Nanobody mutations at a mixed polar and nonpolar site on a YCII-related protein

The site on this target, a YCII-related domain-containing protein from Bacteroidota, mixes methionine, proline and aromatic side chains with polar residues and exposed backbone. A binder must cover nonpolar surface without burying polar groups that are left with no partner. All structures and changes in binding described here come from computation, and none is a laboratory measurement.

Target sequence: MSEKKHFYLKLVASRPTFAMDMNNEEKAIMQQHVAYWMDLMNQGKVIVFGPVFDPNGAFGVGIVEASSEEEVKTLIDNDPASKINHYEVYPMKAVLPAK

Starting nanobody sequence: QVQLVESGGGSVQAGGSLRLSCAASGRTSSIVQMAWFRQAPGKERENVAVIRWDGGRTYYAESVKGRFTISRDNAKNTVYLQMNSLKPEDTAVYYCAALAESSGYDPANPYESYWGQGTQVTVSS

Numbering is sequential along each chain and follows no antibody scheme. All mutations are in the nanobody, and each mutant is built on and compared with the working design, initially the starting sequence.

1. Q33R+L99F changes two loops. In CDR1, Q33 hydrogen-bonds to the backbone of target P16 and lies against target M20, while L99 in CDR3 contacts target A19 and M20. This variant is predicted to bind more weakly than the working design and is set aside. It has no reliable modelled pose. Two larger side chains may crowd target M20, but their effects cannot be separated.

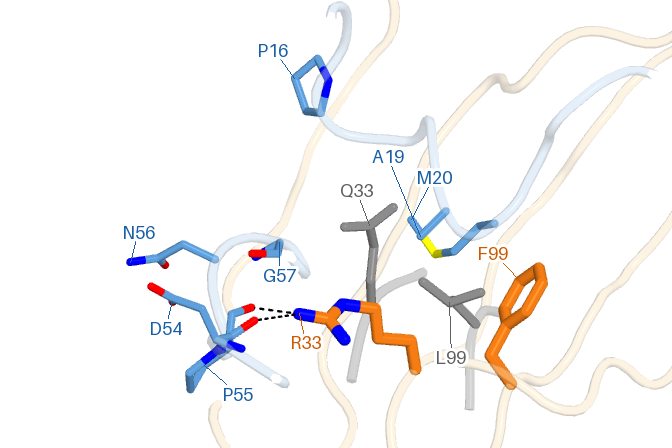
Q33R+L99F near target P16, A19 and M20, with old side chains in gray, new ones in orange and target residues in blue. The close-ups each come from a single predicted structure, whose polar contacts are dashed; only those that persist from model to model count as bonds in the text.

2. P107R+P110L replaces two CDR3 prolines. P107 only grazes target V34 and P51, and P110 rests on target P51 and F53. With both mutations in the sequence, predicted affinity is far higher, and this mutant becomes the working design.

The pose shifts, placing L110 against target V34 and P51, while R107 merely brushes target V34 and M38. Binder Q33 leaves target M20 for F53 and the D54 backbone, framework F37 trades target D21 for M20, and binder Y59 loses target P16. Leucine suits the nonpolar patch, and removing the prolines may let the loop settle differently, although neither mutation is tested alone.

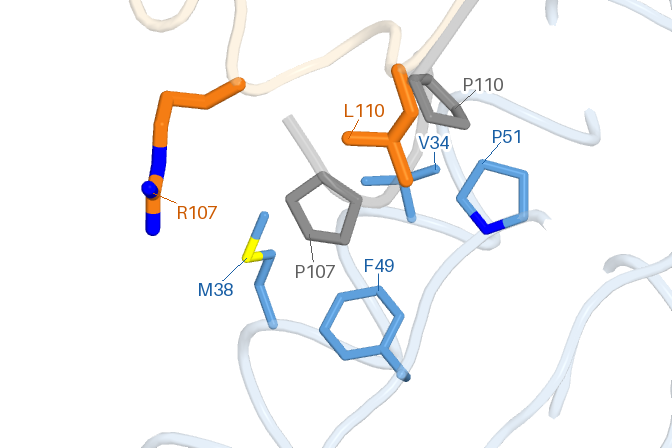
P107R+P110L near target V34, M38, F49 and P51, with the old binder laid onto the new pose.

3. A108P alters a CDR3 residue in marginal contact with target Q31 and V34. The binder bearing it is predicted to underperform the working design and is not kept. P108 packs against target Q31, but neighboring N109 loses its hydrogen bond to that residue, and binder Q33 loses target F53 and D54. Proline's restricted backbone may hold N109 out of position.

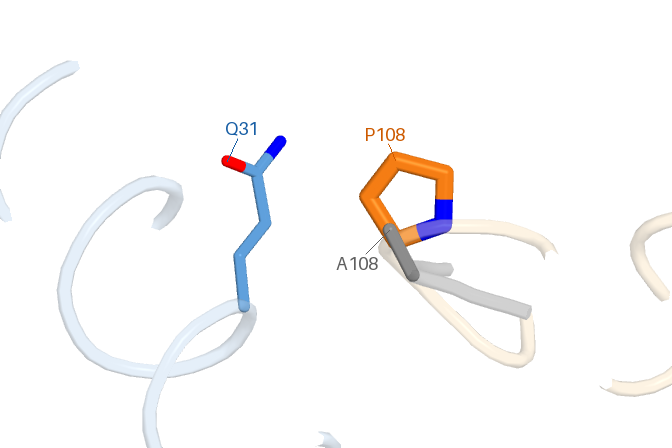
A108P beside target Q31.

4. L99F+Y111V changes two CDR3 residues. L99 now contacts target A19, M20 and F53, and Y111 spans target A19, M22, P51 and F53. For predicted binding, the pair is highly detrimental and is discarded. No dependable pose emerges. Valine probably cannot cover the surface that the tyrosine ring does, and phenylalanine may fit poorly at 99, but either could be responsible.

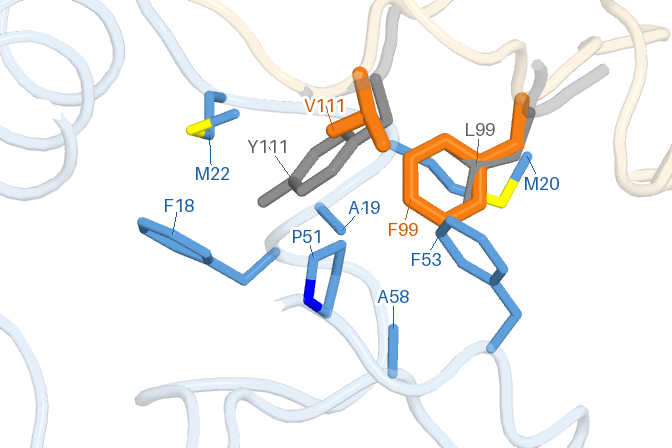
L99F+Y111V among target A19, M20, M22, P51 and F53.

5. Y111Q changes only the tyrosine that lies across target A19, M22, P51 and F53. The variant is expected to bind more weakly than the working design, so Y111 stays. Q111 retains only target F53, and binder Q33 loses its hydrogen bond to target D54. A flexible amide appears to be a poor substitute for a broad ring on this nonpolar surface.

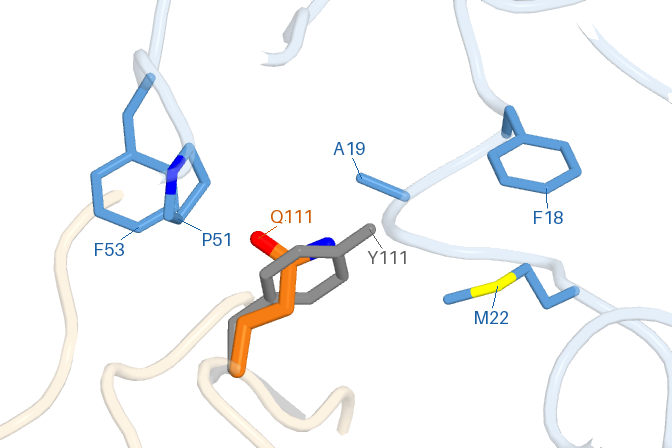
Y111Q near target A19, M22, P51 and F53.

6. R52Y+L99I alters R52 in CDR2, which rests on target P55, and L99, which contacts target A19, M20 and F53. With these mutations, computed affinity is lower, and neither is kept. Y52 still meets target P55 and adds a hydrogen bond to the F53 backbone, but I99 no longer reaches target A19. Binder A35 loses target M20, and binder Q33 loses target F53 and D54. Isoleucine's branching near the backbone may spoil the fit, though the tyrosine could also contribute.

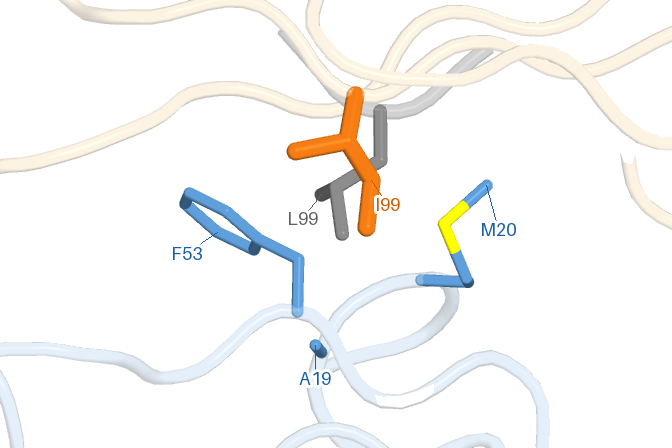
L99I near target A19, M20 and F53.

7. R57Q+S113Y replaces R57 in CDR2, which lies on target P55, and S113 in CDR3, which packs against target M20 and hydrogen-bonds to its backbone. This binder is predicted to fall far short of the working design and is dropped. Q57 hardly reaches target P55, and Y113 contacts target A19 and M20 without the hydrogen bond. Binder L99 loses target A19, and binder Q33 loses target F53 and D54. The ring may intrude where serine fits closely, but looser packing at 57 is another possible cause.

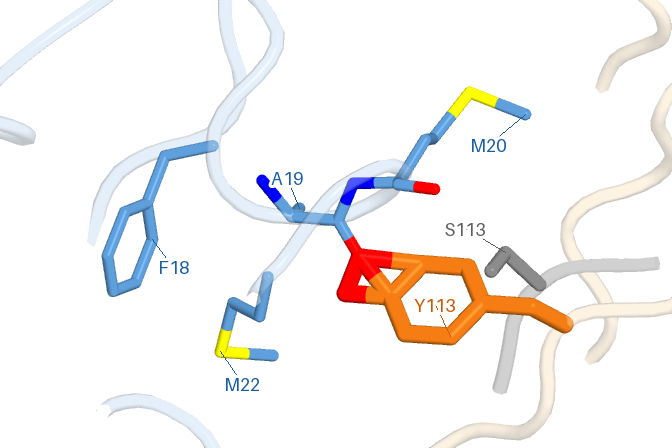
S113Y near target F18, A19, M20 and M22.

8. S103P changes a CDR3 residue that has no stable contact with the target. For predicted binding, the mutation is essentially neutral, and the working design stands. P103 also makes no lasting contact. Binder Q33 again loses target F53 and D54, here at no evident cost, so that loss is unlikely by itself to explain the predicted declines in other mutants.

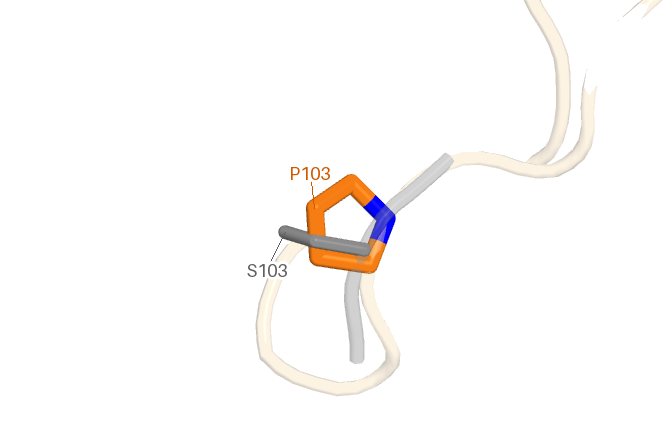
S103P, with no target residue close enough to be drawn.

9. L99Q puts an amide in place of the leucine that touches target A19, M20 and F53. The variant is expected to bind far more weakly than the working design, and L99 is retained. The complex has no trustworthy pose. Glutamine is similar to leucine in size, so the likely cause is the cost of burying a polar group among nonpolar side chains.

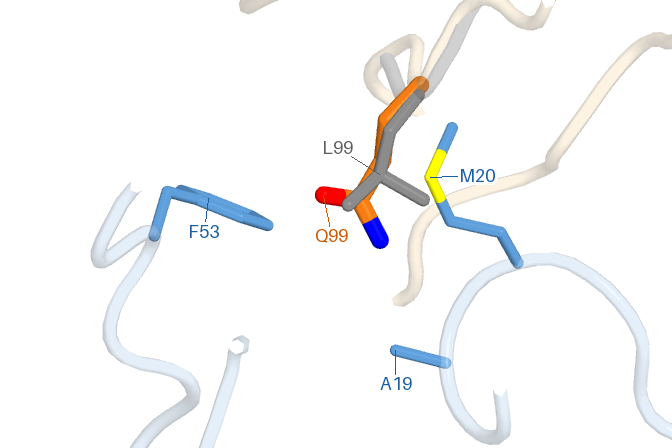
L99Q near target A19, M20 and F53.

10. L110E introduces a negative charge where leucine packs against target V34 and P51. Once it is in the sequence, predicted affinity is much lower, and the mutant is discarded. E110 makes no persistent target contact. Binder E101 loses target F53, and binder Q33 loses target F53 and D54. Valine and proline cannot compensate a carboxylate for shedding water, which probably keeps it off this patch.

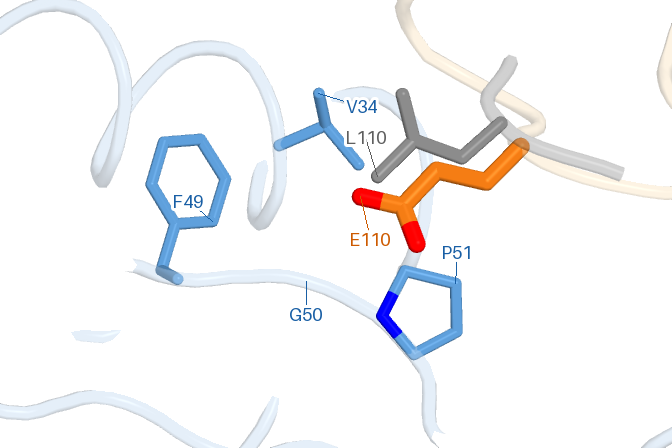
L110E near target V34, F49 and P51.

11. V50H changes a CDR2 valine that packs against target P55. The binder bearing it is modelled as underperforming the working design, so V50 remains. H50 hydrogen-bonds to the backbone of target P55, but binder Y59 loses target P55 and N56, and binder Q33 loses target F53. The larger, polar ring seems to disturb more packing than its hydrogen bond repays.

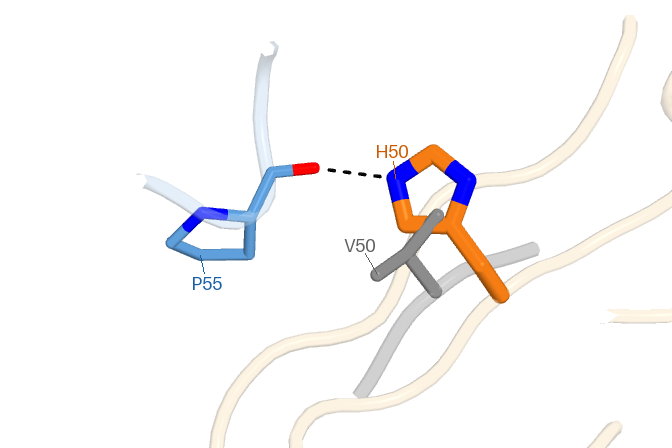
V50H beside target P55.

12. R52M+Y111W replaces the arginine on target P55 and the tyrosine on target A19, M22, P51 and F53. The pair is detrimental to predicted binding and is not carried forward. M52 and W111 keep those contacts, and W111 adds a hydrogen bond to the backbone of target A19. Elsewhere, binder Y59 loses target N56, and binder Q33 loses target F53 and D54. The contacts offer no clear explanation for the decline.

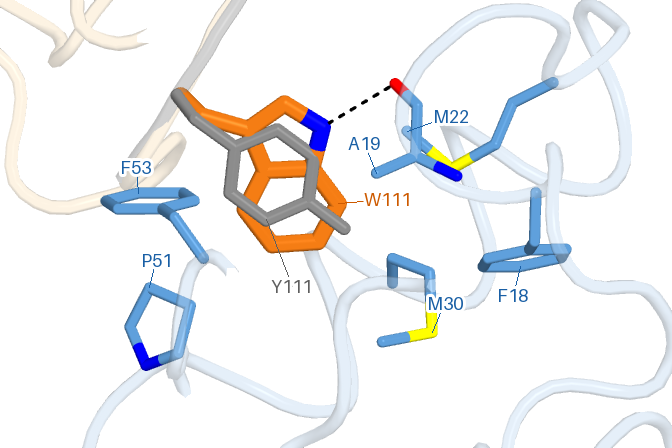
Y111W among target A19, M22, P51 and F53.

13. V32D+A97G changes V32 in CDR1, which lies against target F53, and A97 in CDR3, which just reaches target M20. This variant is expected to bind far more weakly than the working design and is set aside. Both new residues keep similar contacts, but binder A35 loses target M20, binder E101 loses target F53, and binder Q33 loses its hydrogen bond to target D54. A carboxylate against a phenyl ring is probably unfavorable, and glycine may also loosen the base of CDR3.

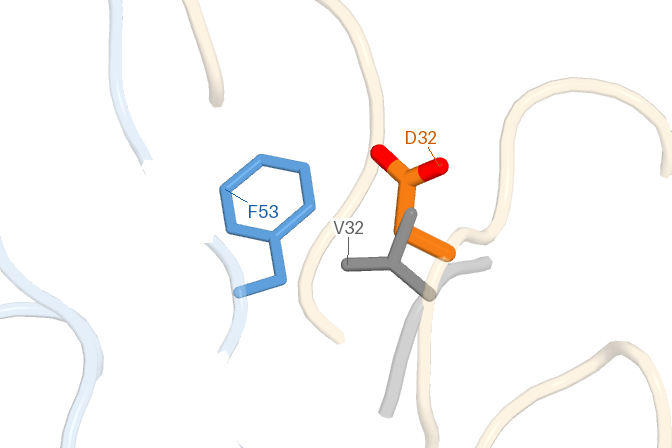
V32D beside target F53.

14. A108V+S113R enlarges two small CDR3 residues. A108 skims target Q31 and V34, while S113 sits against target M20 and hydrogen-bonds to its backbone. With both mutations present, computed affinity is far lower, and neither is kept. No pose can be assigned with confidence. The result fits limited room at 113, as with S113Y, but both large residues come with a second mutation, and position 108 may be sensitive in its own right.

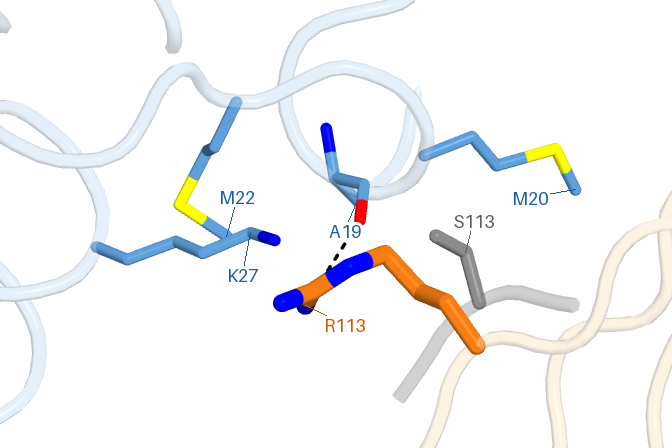
S113R near target A19, M20, M22 and K27.

15. A97L extends the alanine that makes only glancing contact with target M20. The resulting binder is predicted to perform much like the working design, which is retained. L97 packs against target M20, but binder A35 and L99 lose contact with that methionine, and framework W115 loses its hydrogen bond to the M20 backbone. The new contact apparently just replaces existing ones.

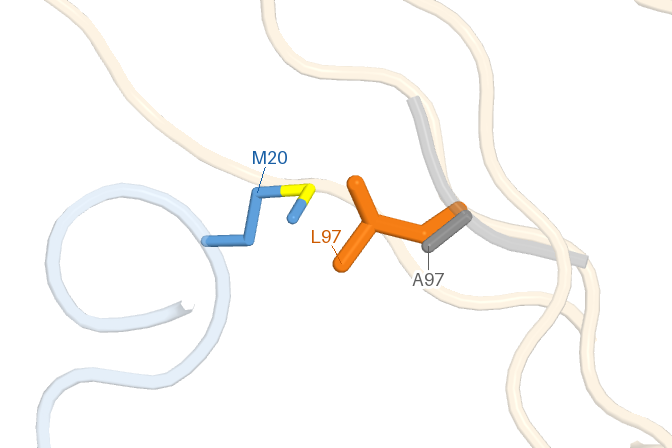
A97L beside target M20.

16. A98L extends the next CDR3 alanine, which likewise only brushes target M20. The mutation is detrimental to predicted binding and is dropped. L98 gains no firmer hold on target M20. Binder R52 gains a hydrogen bond to the backbone of target F53, while binder A35 loses target M20 and binder Q33 loses target F53 and D54. The extra bulk may displace nearby binder residues without adding to the interface.

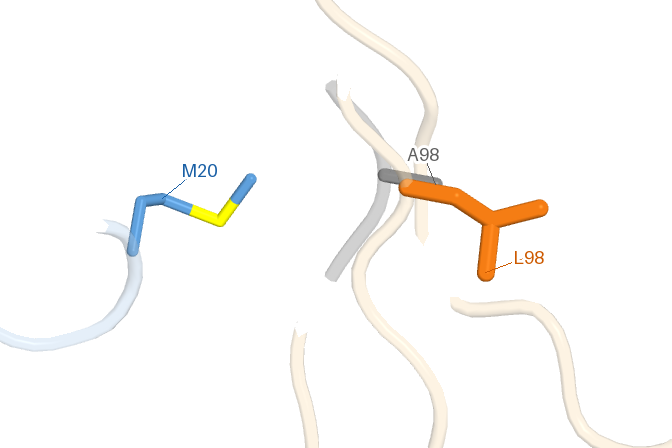
A98L near target M20.

17. V32D+L110V changes the valine on target F53 and the leucine on target V34 and P51. The variant is predicted to bind far more weakly than the working design and is discarded. Its pose is too uncertain to describe. Both mutants containing V32D fare very poorly, which casts suspicion on the charge, although the shorter valine at 110 may also fail to span its patch.

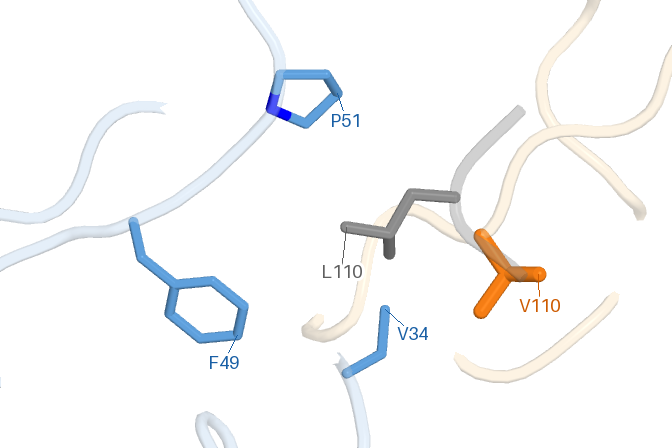
L110V near target V34, F49 and P51.

18. Q33L replaces the CDR1 glutamine that lies against target F53 and hydrogen-bonds to the backbone of target F53 and D54. Once it is in the sequence, predicted affinity is higher, and the mutant becomes the working design. L33 gives up the hydrogen bonds and packs against target M20, F53 and P55. Joining these nonpolar side chains is probably worth more than the glutamine's bonds, of which the one to target D54 disappears in many mutants.

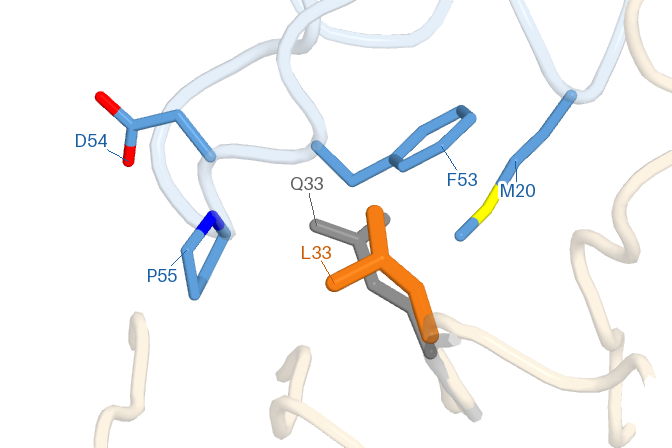
Q33L among target M20, F53, D54 and P55.

The best design overall carries Q33L+P107R+P110L. It is predicted to bind far better than the starting nanobody, and its interface is modelled with confidence.

Final sequence: QVQLVESGGGSVQAGGSLRLSCAASGRTSSIVLMAWFRQAPGKERENVAVIRWDGGRTYYAESVKGRFTISRDNAKNTVYLQMNSLKPEDTAVYYCAALAESSGYDRANLYESYWGQGTQVTVSS

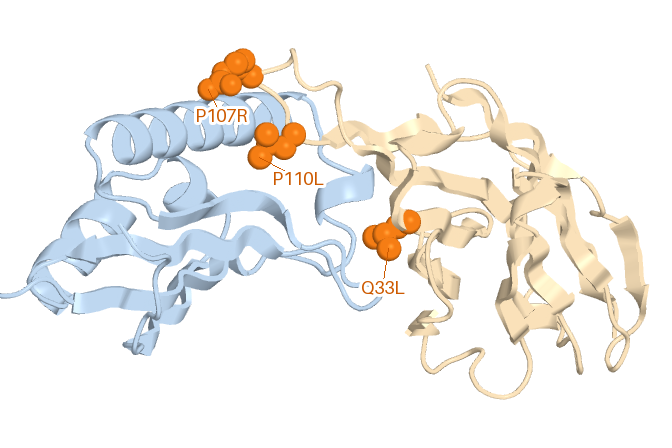
The whole final complex, with the target in pale blue, the binder in pale orange and the side chains that differ from the start as orange spheres.

The predictions favor close nonpolar packing around target M20, F53 and P55, extending to target V34 and P51. On the binder, leucine suits positions 33, 99 and 110, and tyrosine at 111 covers target A19, M22, P51 and F53. Valine at 50 suits target P55, and valine at 32 appears to suit target F53. Framework F37 and W115 add contacts with target M20. Binder S113 and W115 hydrogen-bond to the M20 backbone and N109 to target Q31, whereas R107 has little direct contact.

The predictions disfavor polar or charged replacements at 50, 99, 110 and 111, proline at 108 and leucine at 98. Evidence against aspartate at 32, large residues at 113, and phenylalanine or isoleucine at 99 comes only from paired mutations. An added hydrogen bond does not by itself raise predicted affinity here, and extra bulk is best avoided where it displaces existing packing.